# Side-chain recognition in a minibinder for RimM

The target is ribosome maturation factor RimM from Bacteroidota.

Target sequence: MRTIGRIAKTYGFEGAVVVRSESGITGEPQQGEPVFVVTDGIPVPFFTREAYLTTPDTLIISFDDYLTPESVAHLKGCEVRTEAGGESGEDLESLEGFMLTDTNSGLSGHITGVIRNPGQLMAVAVISGEEVLIPLHPDLIISVDRKRKTIRMALPEGLISLND

Starting binder sequence: RSDREKMVELGKEMIEIIEKEGLKVEKVKRQDAPRMIQFTYLIKNKKGEELLLALRGKMKDGKIEKIELYFIN

Predicted starting complex, target first:
């Protein structure tokens, strides 16, 4: 993770905050991109709704689901970080068309697409008639069988079955 | 039971799954907003490296609309 700066204050009436950087900010987070606000020693992801630079050292950012100054006031003084860049596994992007099986629930479904989000690959899988976004992270993958075009993952049961 | 309560149960189940796979949950942080509940897990992998997992439930009209899972190194 890479430090952007610290939250100096709330901004406006729609839940934006001012982030100040001592060393400059080289790029705005994109819409939907997580930034990590350090609270209680944990880099908690907040998902960018809108972000823009007003100067090279000042970012105005708002977060999805946080729509009022009151909802973000407690973040004043918190450090803000972004994901460090890294290479993704190109083999994991080739999983479109694979059958994904969740070993915890026994449910399965076809991967209809792979989406690259900042810092992770996401599978779009249709399981029990519902689209589910599943991170393709090596620590969740139990096995990949490229001959049979299957992938086995360990997912929380409720992730898949909450749409029933 | 409410859909928020279903998300709380999912958050507990997530800890069990993480630990069953040989990872260690160091800390958990819960966030609530009118249309969202999120759990952030600070995890150590088998190599002792830190990982973040975020389990995020989005709600519409009091029902779960979408569940997202993020893994960050």
């Amino acid at each position: 993770m890479r430090t952007i700066g610290r939250i100096a204050k709330t901004y406006g009436f729609e839940g934006a905050v001012v982030v100040r950087s001592e060393s400059g900010i080289t790029g705005e987070p994109q819409q939907g991109e997580p930034v990590f606000v350090v609270t209680d020693g944990i880099p908690v992801p907040f998902f960018t709704r809108e972000a823009y630079l007003t100067t090279p050292d000042t970012l105005i950012i708002s977060f999805d689901d946080y729509l009022t100054p009151e909802s973000v006031a407690h973040l004043k003084g918190c450090e803000v970080r972004t994901e460090a860049g890294g290479e993704s596994g190109e083999d994991l992007e080739s999983l479109e068309g694979f059958m994904l099986t969740d070993t915890n629930s026994g449910l399965s479904g076809h991967i209809t697409g792979v989406i690259r989000n900042p810092g992770q690959l996401m599978a779009v899988a249709v399981i029990s008639g519902e689209e589910v976004l599943i991170p393709l992270h090596p620590d969740l993958i139990i096995s990949v069988d490229r001959k049979r075009k299957t992938i086995r993952m360990a997912l929380p049961e409720g992730l898949i079955s909450l749409n029933d | 039971r409410s859909d928020r309560e279903k998300m709380v149960e999912l958050g507990k189940e997530m800890i069990e799954i993480i630990e069953k796979e040989g990872l260690k949950v160091e800390k958990v942080k819960r966030q609530d907003a009118p249309r969202m509940i999120q759990f952030t897990y600070l995890i150590k992998n088998k190599k002792g490296e830190e990982l973040l997992l975020a389990l995020r439930g989005k709600m519409k009209d009091g029902k779960i609309e979408k569940i997202e899972l993020y893994f960050i190194n």

All structures and all gains or losses in binding described here are computed predictions, with no measurement to confirm them.

## The surface around target Asp65

The first variant swaps binder Ala33 to Val and scores above the starting design. Alanine, on the binder's first strand, only grazes target Asp65, whereas valine rests against both Asp65 and Tyr66. The branched side chain probably fills space that a methyl group leaves open. This variant becomes the incumbent, the design on which later swaps are made and against which they are judged.

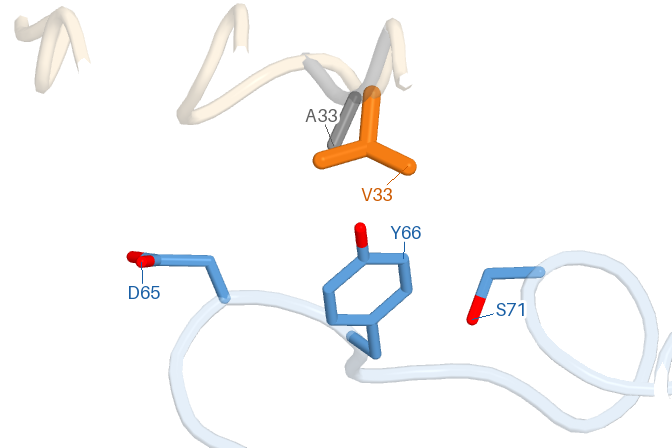
Binder Ala33 to Val near target Asp65, Tyr66 and Ser71, with the old side chain gray, the new one orange and target residues blue. Dashes in these pictures mark polar contacts in a single prediction; the text goes by what most predictions agree on, which may be fewer bonds.

Changing binder Lys58 to Val and Lys66 to Gln gives a variant that scores below the incumbent. Lys58, on the third strand, forms a salt bridge with target Asp65, which the short, neutral valine hardly reaches. Position 66 has no lasting contact in either form. The lost bridge is the likelier cause, although binder Arg35 picks up a bridge to the same aspartate.

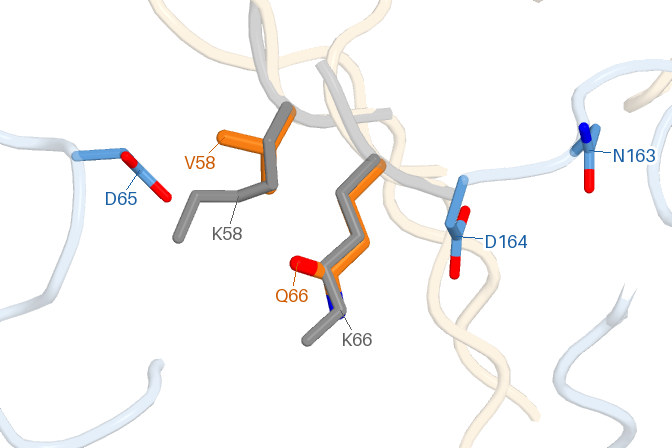
Binder Lys58 to Val and Lys66 to Gln, with target Asp65, Asn163 and Asp164.

With binder Lys27 to Phe and Lys58 to Pro, the design scores far below the incumbent, and no reliable bound arrangement emerges. Lys27 had lain against target Ile42 and hydrogen-bonded to the backbone of Asp40, a bond the phenylalanine side chain cannot make. Proline forfeits the bridge to target Asp65 and may also distort its strand. Either swap could be responsible.

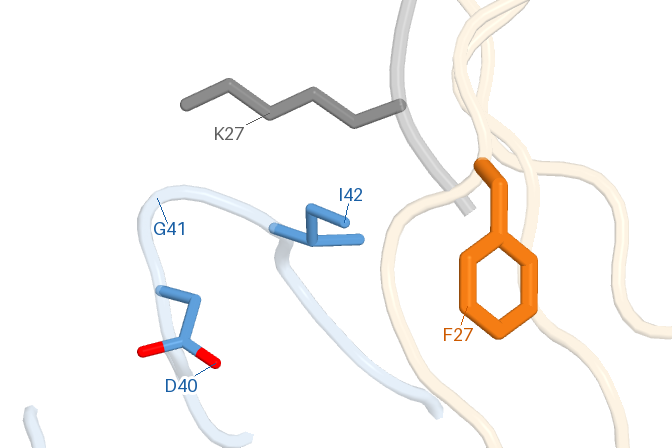
Binder Lys27 to Phe, overlaid on the earlier pose beside target Asp40, Gly41 and Ile42.

## The binder's sheet and its edges

Binder Leu51 to Ile scores level with the incumbent and is not kept. Leucine, on the third strand, leans on target Asp139, while isoleucine only brushes Asp139 and His137. A hydrocarbon offers a carboxylate little, which may explain why loosening this contact makes no clear difference.

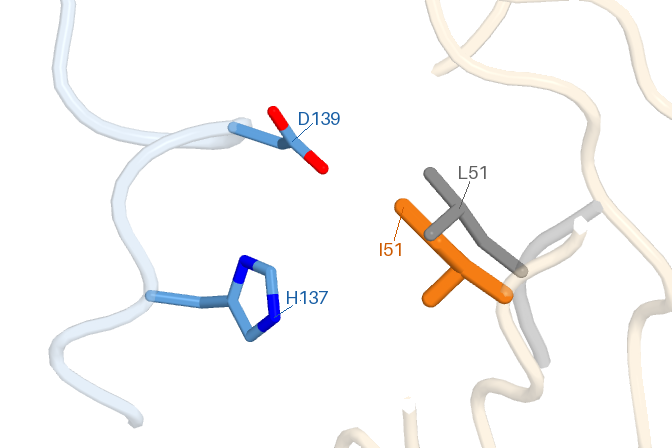
Binder Leu51 to Ile beside target His137 and Asp139.

The pair of binder swaps Val28 to Met and Ala54 to His scores far below the incumbent. Position 28 skims target Ile42 before and after, and position 54 stays against target Pro45, so the contacts do not explain the drop. A bulky, polar histidine may fit poorly where alanine meets the proline ring, but the methionine cannot be ruled out.

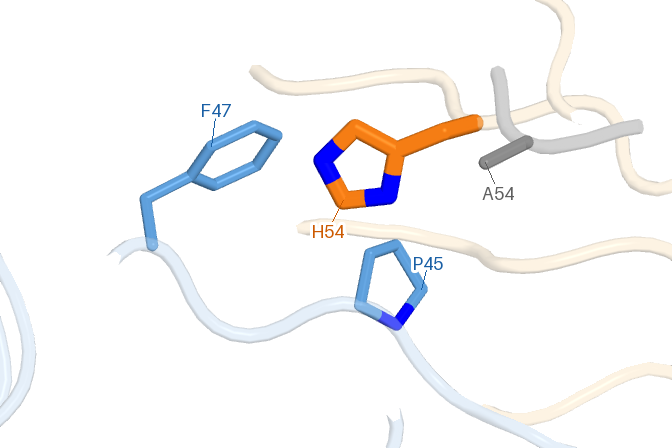
Binder Ala54 to His with target Pro45 and Phe47.

A variant combining binder Gln31 to Asn with Ile72 to Lys scores above the incumbent and replaces it. Asparagine gives up glutamine's hydrogen bond to target Tyr66 and makes only light contact nearby. On the fourth strand, lysine keeps isoleucine's contacts with target Phe36 and Glu83, plausibly offering its carbon chain to the ring and its charge to the acid. Binder Tyr70 also gains contact with target Phe36 and Pro45. Neither swap can be credited alone.

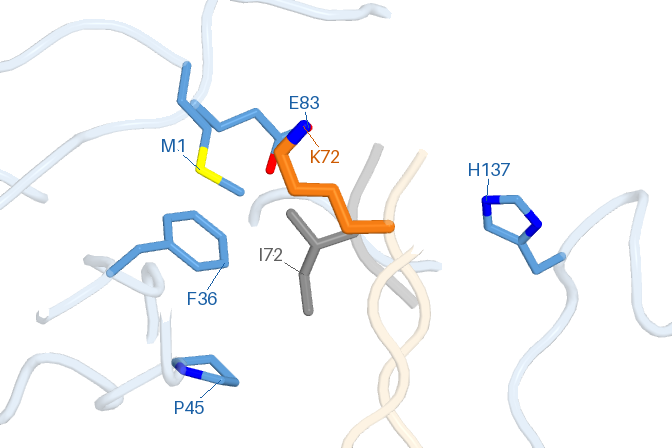
Binder Ile72 to Lys among target Met1, Phe36, Pro45, Glu83 and His137.

Binder Gln38 to Phe together with Leu52 to Phe scores far below the new incumbent, leaving the model without a dependable complex. Gln38, on the second strand, had hydrogen-bonded to the backbone of target Pro45, and Leu52 had nestled against target Phe36, Pro43 and Pro45. The swaps remove a polar anchor and probably crowd this patch with rings.

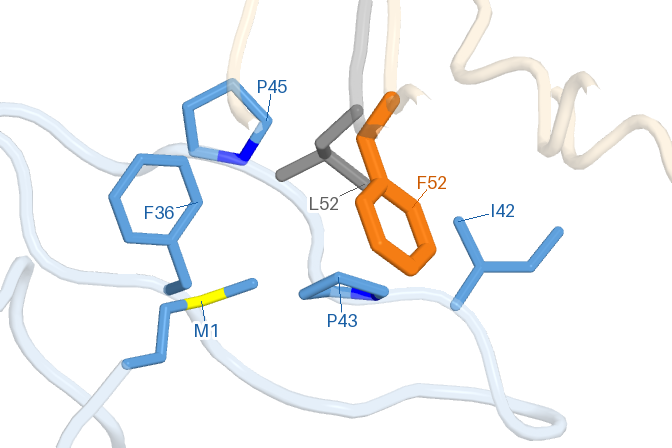
Binder Leu52 to Phe near target Phe36, Pro43 and Pro45.

When binder Arg56 goes to Trp and Lys58 to Gly, the variant scores far below the incumbent, and its placement on the target is uncertain. Both original residues bridge to target Asp65, and Arg56 also lies against Phe47. Neither replacement is charged, and glycine may loosen the strand. Every variant lacking Lys58 has fared worse, though each carried a second swap.

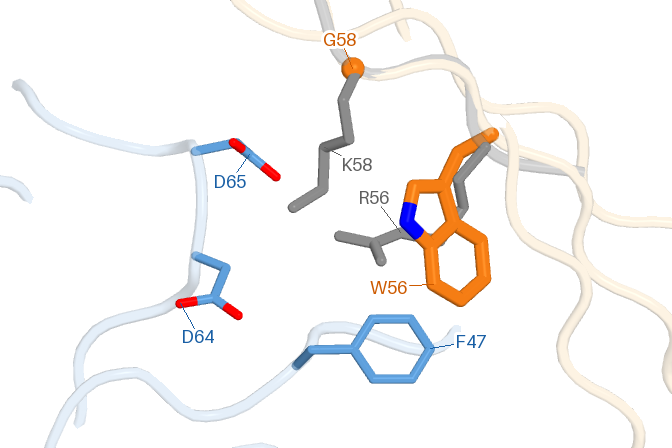
Binder Arg56 to Trp and Lys58 to Gly, overlaid on the earlier pose with target Phe47, Asp64 and Asp65.

Swapping binder Ile17 to Gln and Leu69 to Phe leaves the design about even with the incumbent, which stays. On the first helix, glutamine keeps contact with target Leu155 and Pro156, reaches Ala154 and hydrogen-bonds to Asn104. Phenylalanine retains the backbone bond to target Gln120 and extends from Pro135 to Met122 and Leu159. Binder Glu13 and Ile64, however, lose their contacts with target Glu157 and Leu162, so gains and losses may cancel.

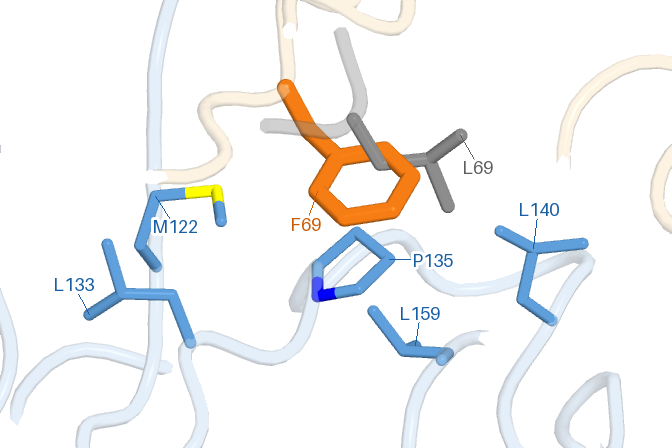
Binder Leu69 to Phe with target Met122, Pro135 and Leu159.

## Target Pro43, Pro45 and their neighbors

The variant carrying binder Lys27 to Pro and Leu52 to Met scores below the incumbent. Proline loses the hydrogen bond to the backbone of target Asp40 and most of the contact with Ile42, and it is ill suited to a strand. Methionine still meets target Phe36 and Pro45 but no longer Pro43. Either change could account for the decline.

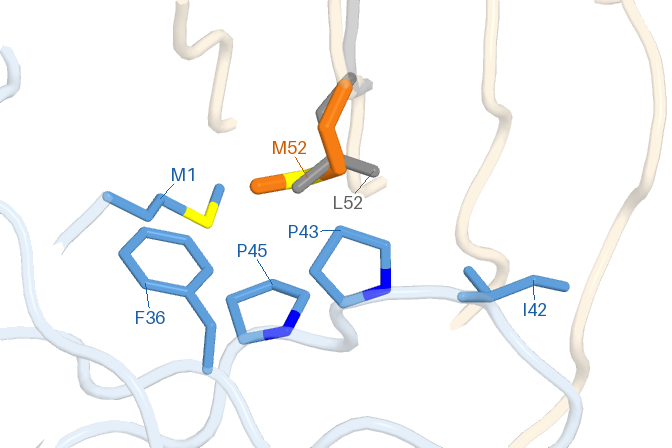
Binder Leu52 to Met near target Phe36, Pro43 and Pro45.

Binder Met36 to Leu, paired with Leu52 to Ile, scores above the incumbent, and both swaps are carried forward. Leucine sits against target Asp65 and Tyr66 as methionine did. Isoleucine holds on to target Pro43 but withdraws from Phe36 and Pro45, while binder Val33 trades target Asp65 for Ser71. The contacts offer no obvious reason for the gain. Leucine's lower flexibility or isoleucine's preference for strands might contribute.

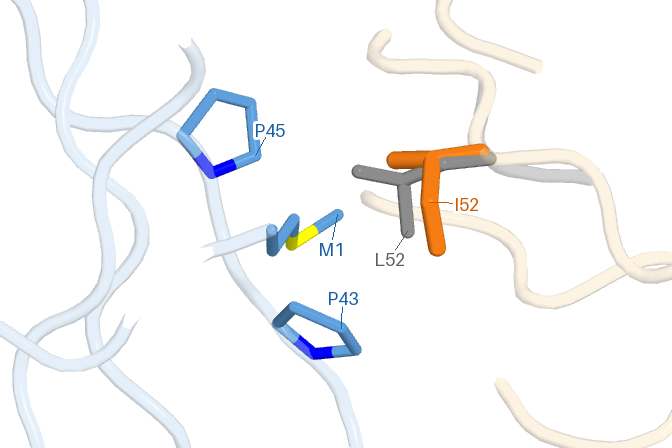
Binder Leu52 to Ile near target Met1, Pro43 and Pro45, with the old binder overlaid on the new pose.

Binder Glu68 to Val scores on a par with this incumbent and is set aside. The glutamate, on the fourth strand, has no persistent partner, and valine just reaches target Met122 and Leu133. Such a glancing hydrophobic contact seems too small to matter.

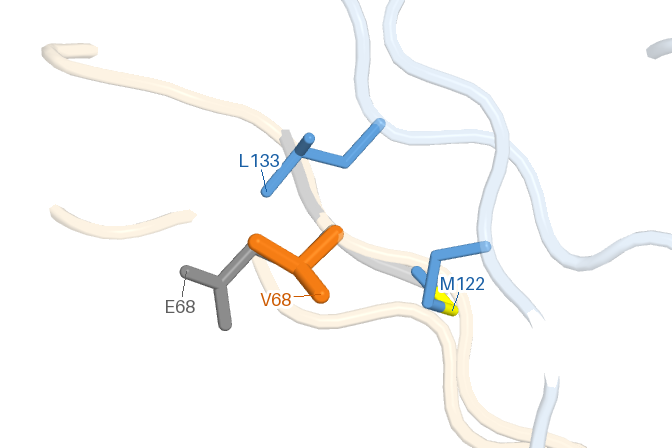
Binder Glu68 to Val near target Met122 and Leu133, with the old binder overlaid on the new pose.

Replacing binder Leu36 with Arg and Tyr70 with Pro yields a variant that scores far below the incumbent. Arginine gains a salt bridge to target Asp65 but leaves Tyr66. Tyr70 had spread across target Pro34, Phe36, Pro45 and Phe47, of which proline keeps only Phe47. Losing this broad nonpolar contact, and putting proline into a strand, probably does much of the damage, although the swaps are not tested apart.

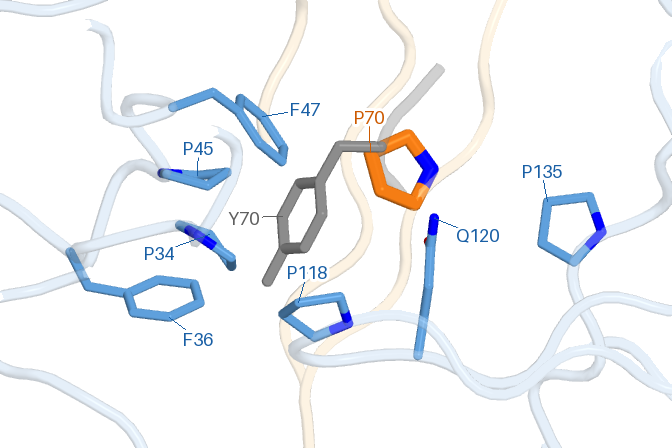
Binder Tyr70 to Pro with target Pro34, Phe36, Pro45 and Phe47.

## Loops and charged side chains

Binder Arg35 to His with Leu36 to Lys scores below the incumbent. Histidine preserves the loop's contacts with target Asp65 and Leu67. Lysine keeps leucine's contacts and adds a salt bridge to target Asp65, but binder Arg56 loses its own bridge there. The positive groups may simply compete for the same carboxylate. Neither variant with a basic residue at position 36 has improved on the one with leucine.

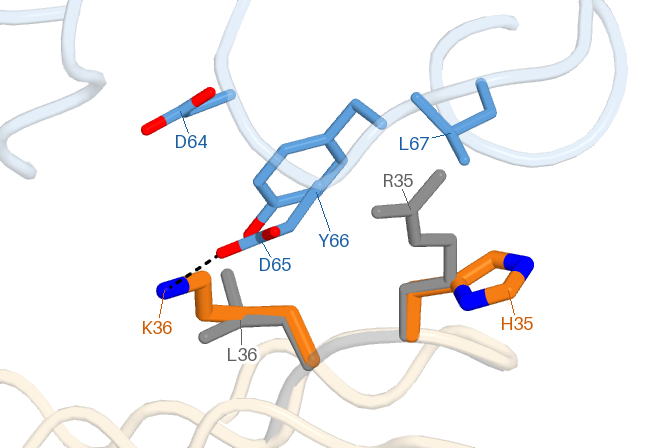
Binder Leu36 to Lys and Arg35 to His beside target Asp64, Asp65, Tyr66 and Leu67, with the old binder overlaid on the new pose.

The charge reversal of binder Lys46 to Glu scores much the same as the incumbent and is not adopted. This loop position makes no regular contact with the target in either form, which fits its indifference to charge.

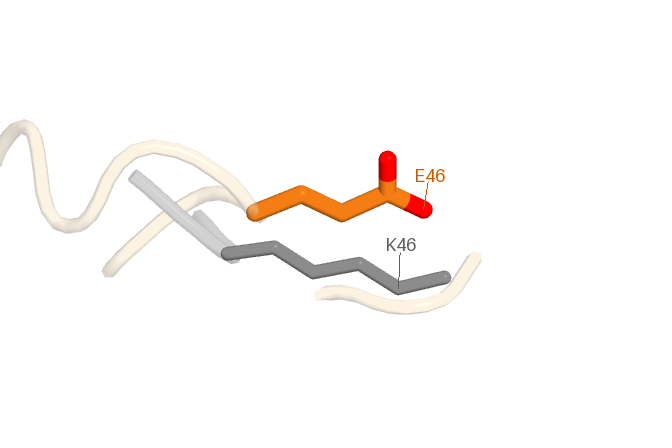
Binder Lys46 to Glu, with the old binder overlaid on the new pose and no target residue near enough to draw.

With binder Lys29 to Met and Val33 to Ser, the design scores below the incumbent. Methionine lies along target Thr39, Asp40 and Val44 but cannot reproduce lysine's salt bridge to Asp40. Serine stays beside target Tyr66, loses Ser71 and hydrogen-bonds to the backbone of Asp65. The earlier gain from alanine to valine suggests that nonpolar bulk helps at position 33, so both swaps may cost something.

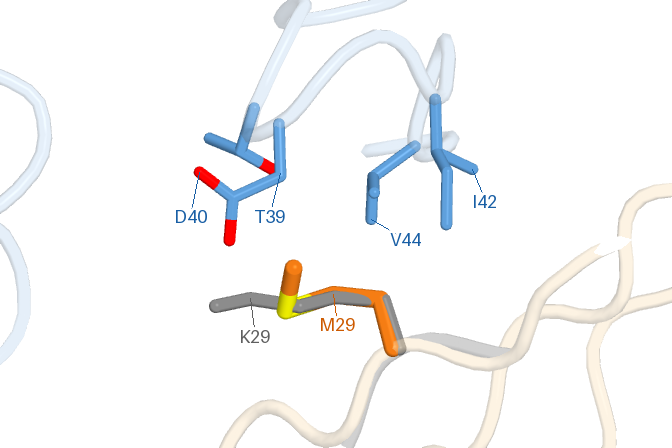
Binder Lys29 to Met with target Thr39, Asp40, Ile42 and Val44, the old binder overlaid on the new pose.

## The region around target Gln120

Binder Glu21 to Leu combined with Phe71 to Tyr scores below the incumbent. Leucine gives a previously unengaged helix position a contact with target Leu140. Tyrosine keeps the backbone bond and contact with target Gln120, reaches Pro135, Leu136 and His137, and hydrogen-bonds to the backbones of Leu121 and Leu136. These additions do not explain the decline. Burying a hydroxyl can cost more than its bonds return, but that is only one possibility.

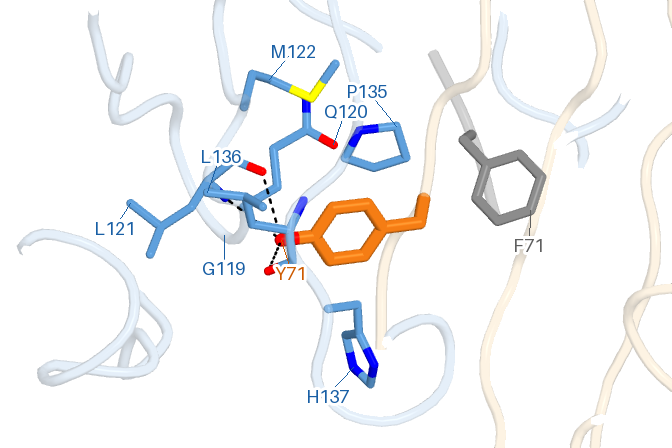
Binder Phe71 to Tyr among target Gln120, Leu121, Pro135, Leu136 and His137.

On its own, binder Phe71 to Asn scores about equal to the incumbent and is not retained. The small polar residue loses both the backbone bond and the contact with target Gln120, and the binder shifts on the target. The ring thus appears dispensable, though the altered pose may compensate for its loss.

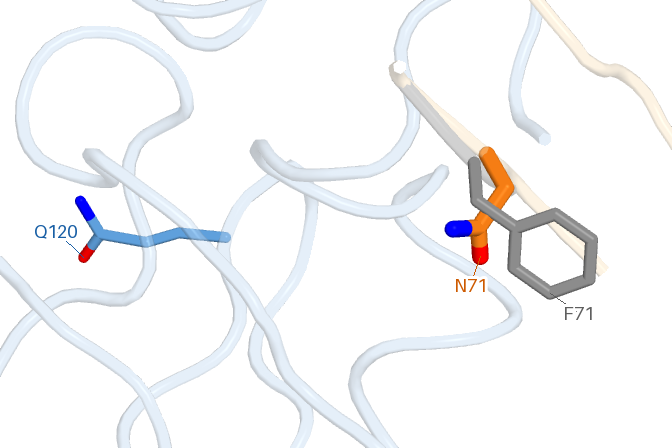
Binder Phe71 to Asn beside target Gln120.

## The assembled interface

The best design overall is the incumbent established by Met36 to Leu and Leu52 to Ile, which also carries Ala33 to Val, Gln31 to Asn and Ile72 to Lys. It scores far above the starting design, and its interface is predicted with confidence.

Final binder sequence: RSDREKMVELGKEMIEIIEKEGLKVEKVKRNDVPRLIQFTYLIKNKKGEELILALRGKMKDGKIEKIELYFKN

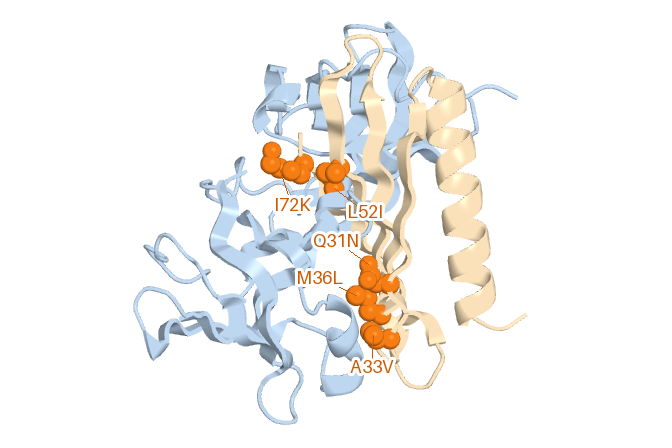
The final complex, with the target pale blue, the binder pale orange and the side chains that differ from the start shown as orange spheres.

The predictions favor a binder whose sheet covers the target's nonpolar patch of Pro34, Phe36, Ile42 to Pro45, and Phe47. Binder Tyr70 supplies a broad aromatic face, while compact Thr40, Ile52 and Ala54 fit beside the prolines and Gln38 hydrogen-bonds to the backbone of target Pro45. Next to target Tyr66, medium-sized aliphatic residues are preferred, as in binder Val33 and Leu36, with Arg35 alongside against target Leu67.

Around this patch, the models favor long, basic side chains. Binder Arg56 and Lys58 pair with target Asp65, Lys29 with Asp40, and Lys72 with Glu83 in the final complex. Binder Lys27 hydrogen-bonds to the backbone of target Asp40. Binder positions 46, 51 and 68 tolerate the swaps tried, and position 71 accepts asparagine despite losing its hold on target Gln120.

The predictions argue against prolines in the strands, larger rings at binder positions 38, 52 and 54, removal of the basic anchors, and further positive charge at position 36. These cautions come from paired swaps, so each is an inference. Added contacts alone are a poor guide to predicted binding: several variants gain hydrogen bonds or salt bridges and still score below the incumbent.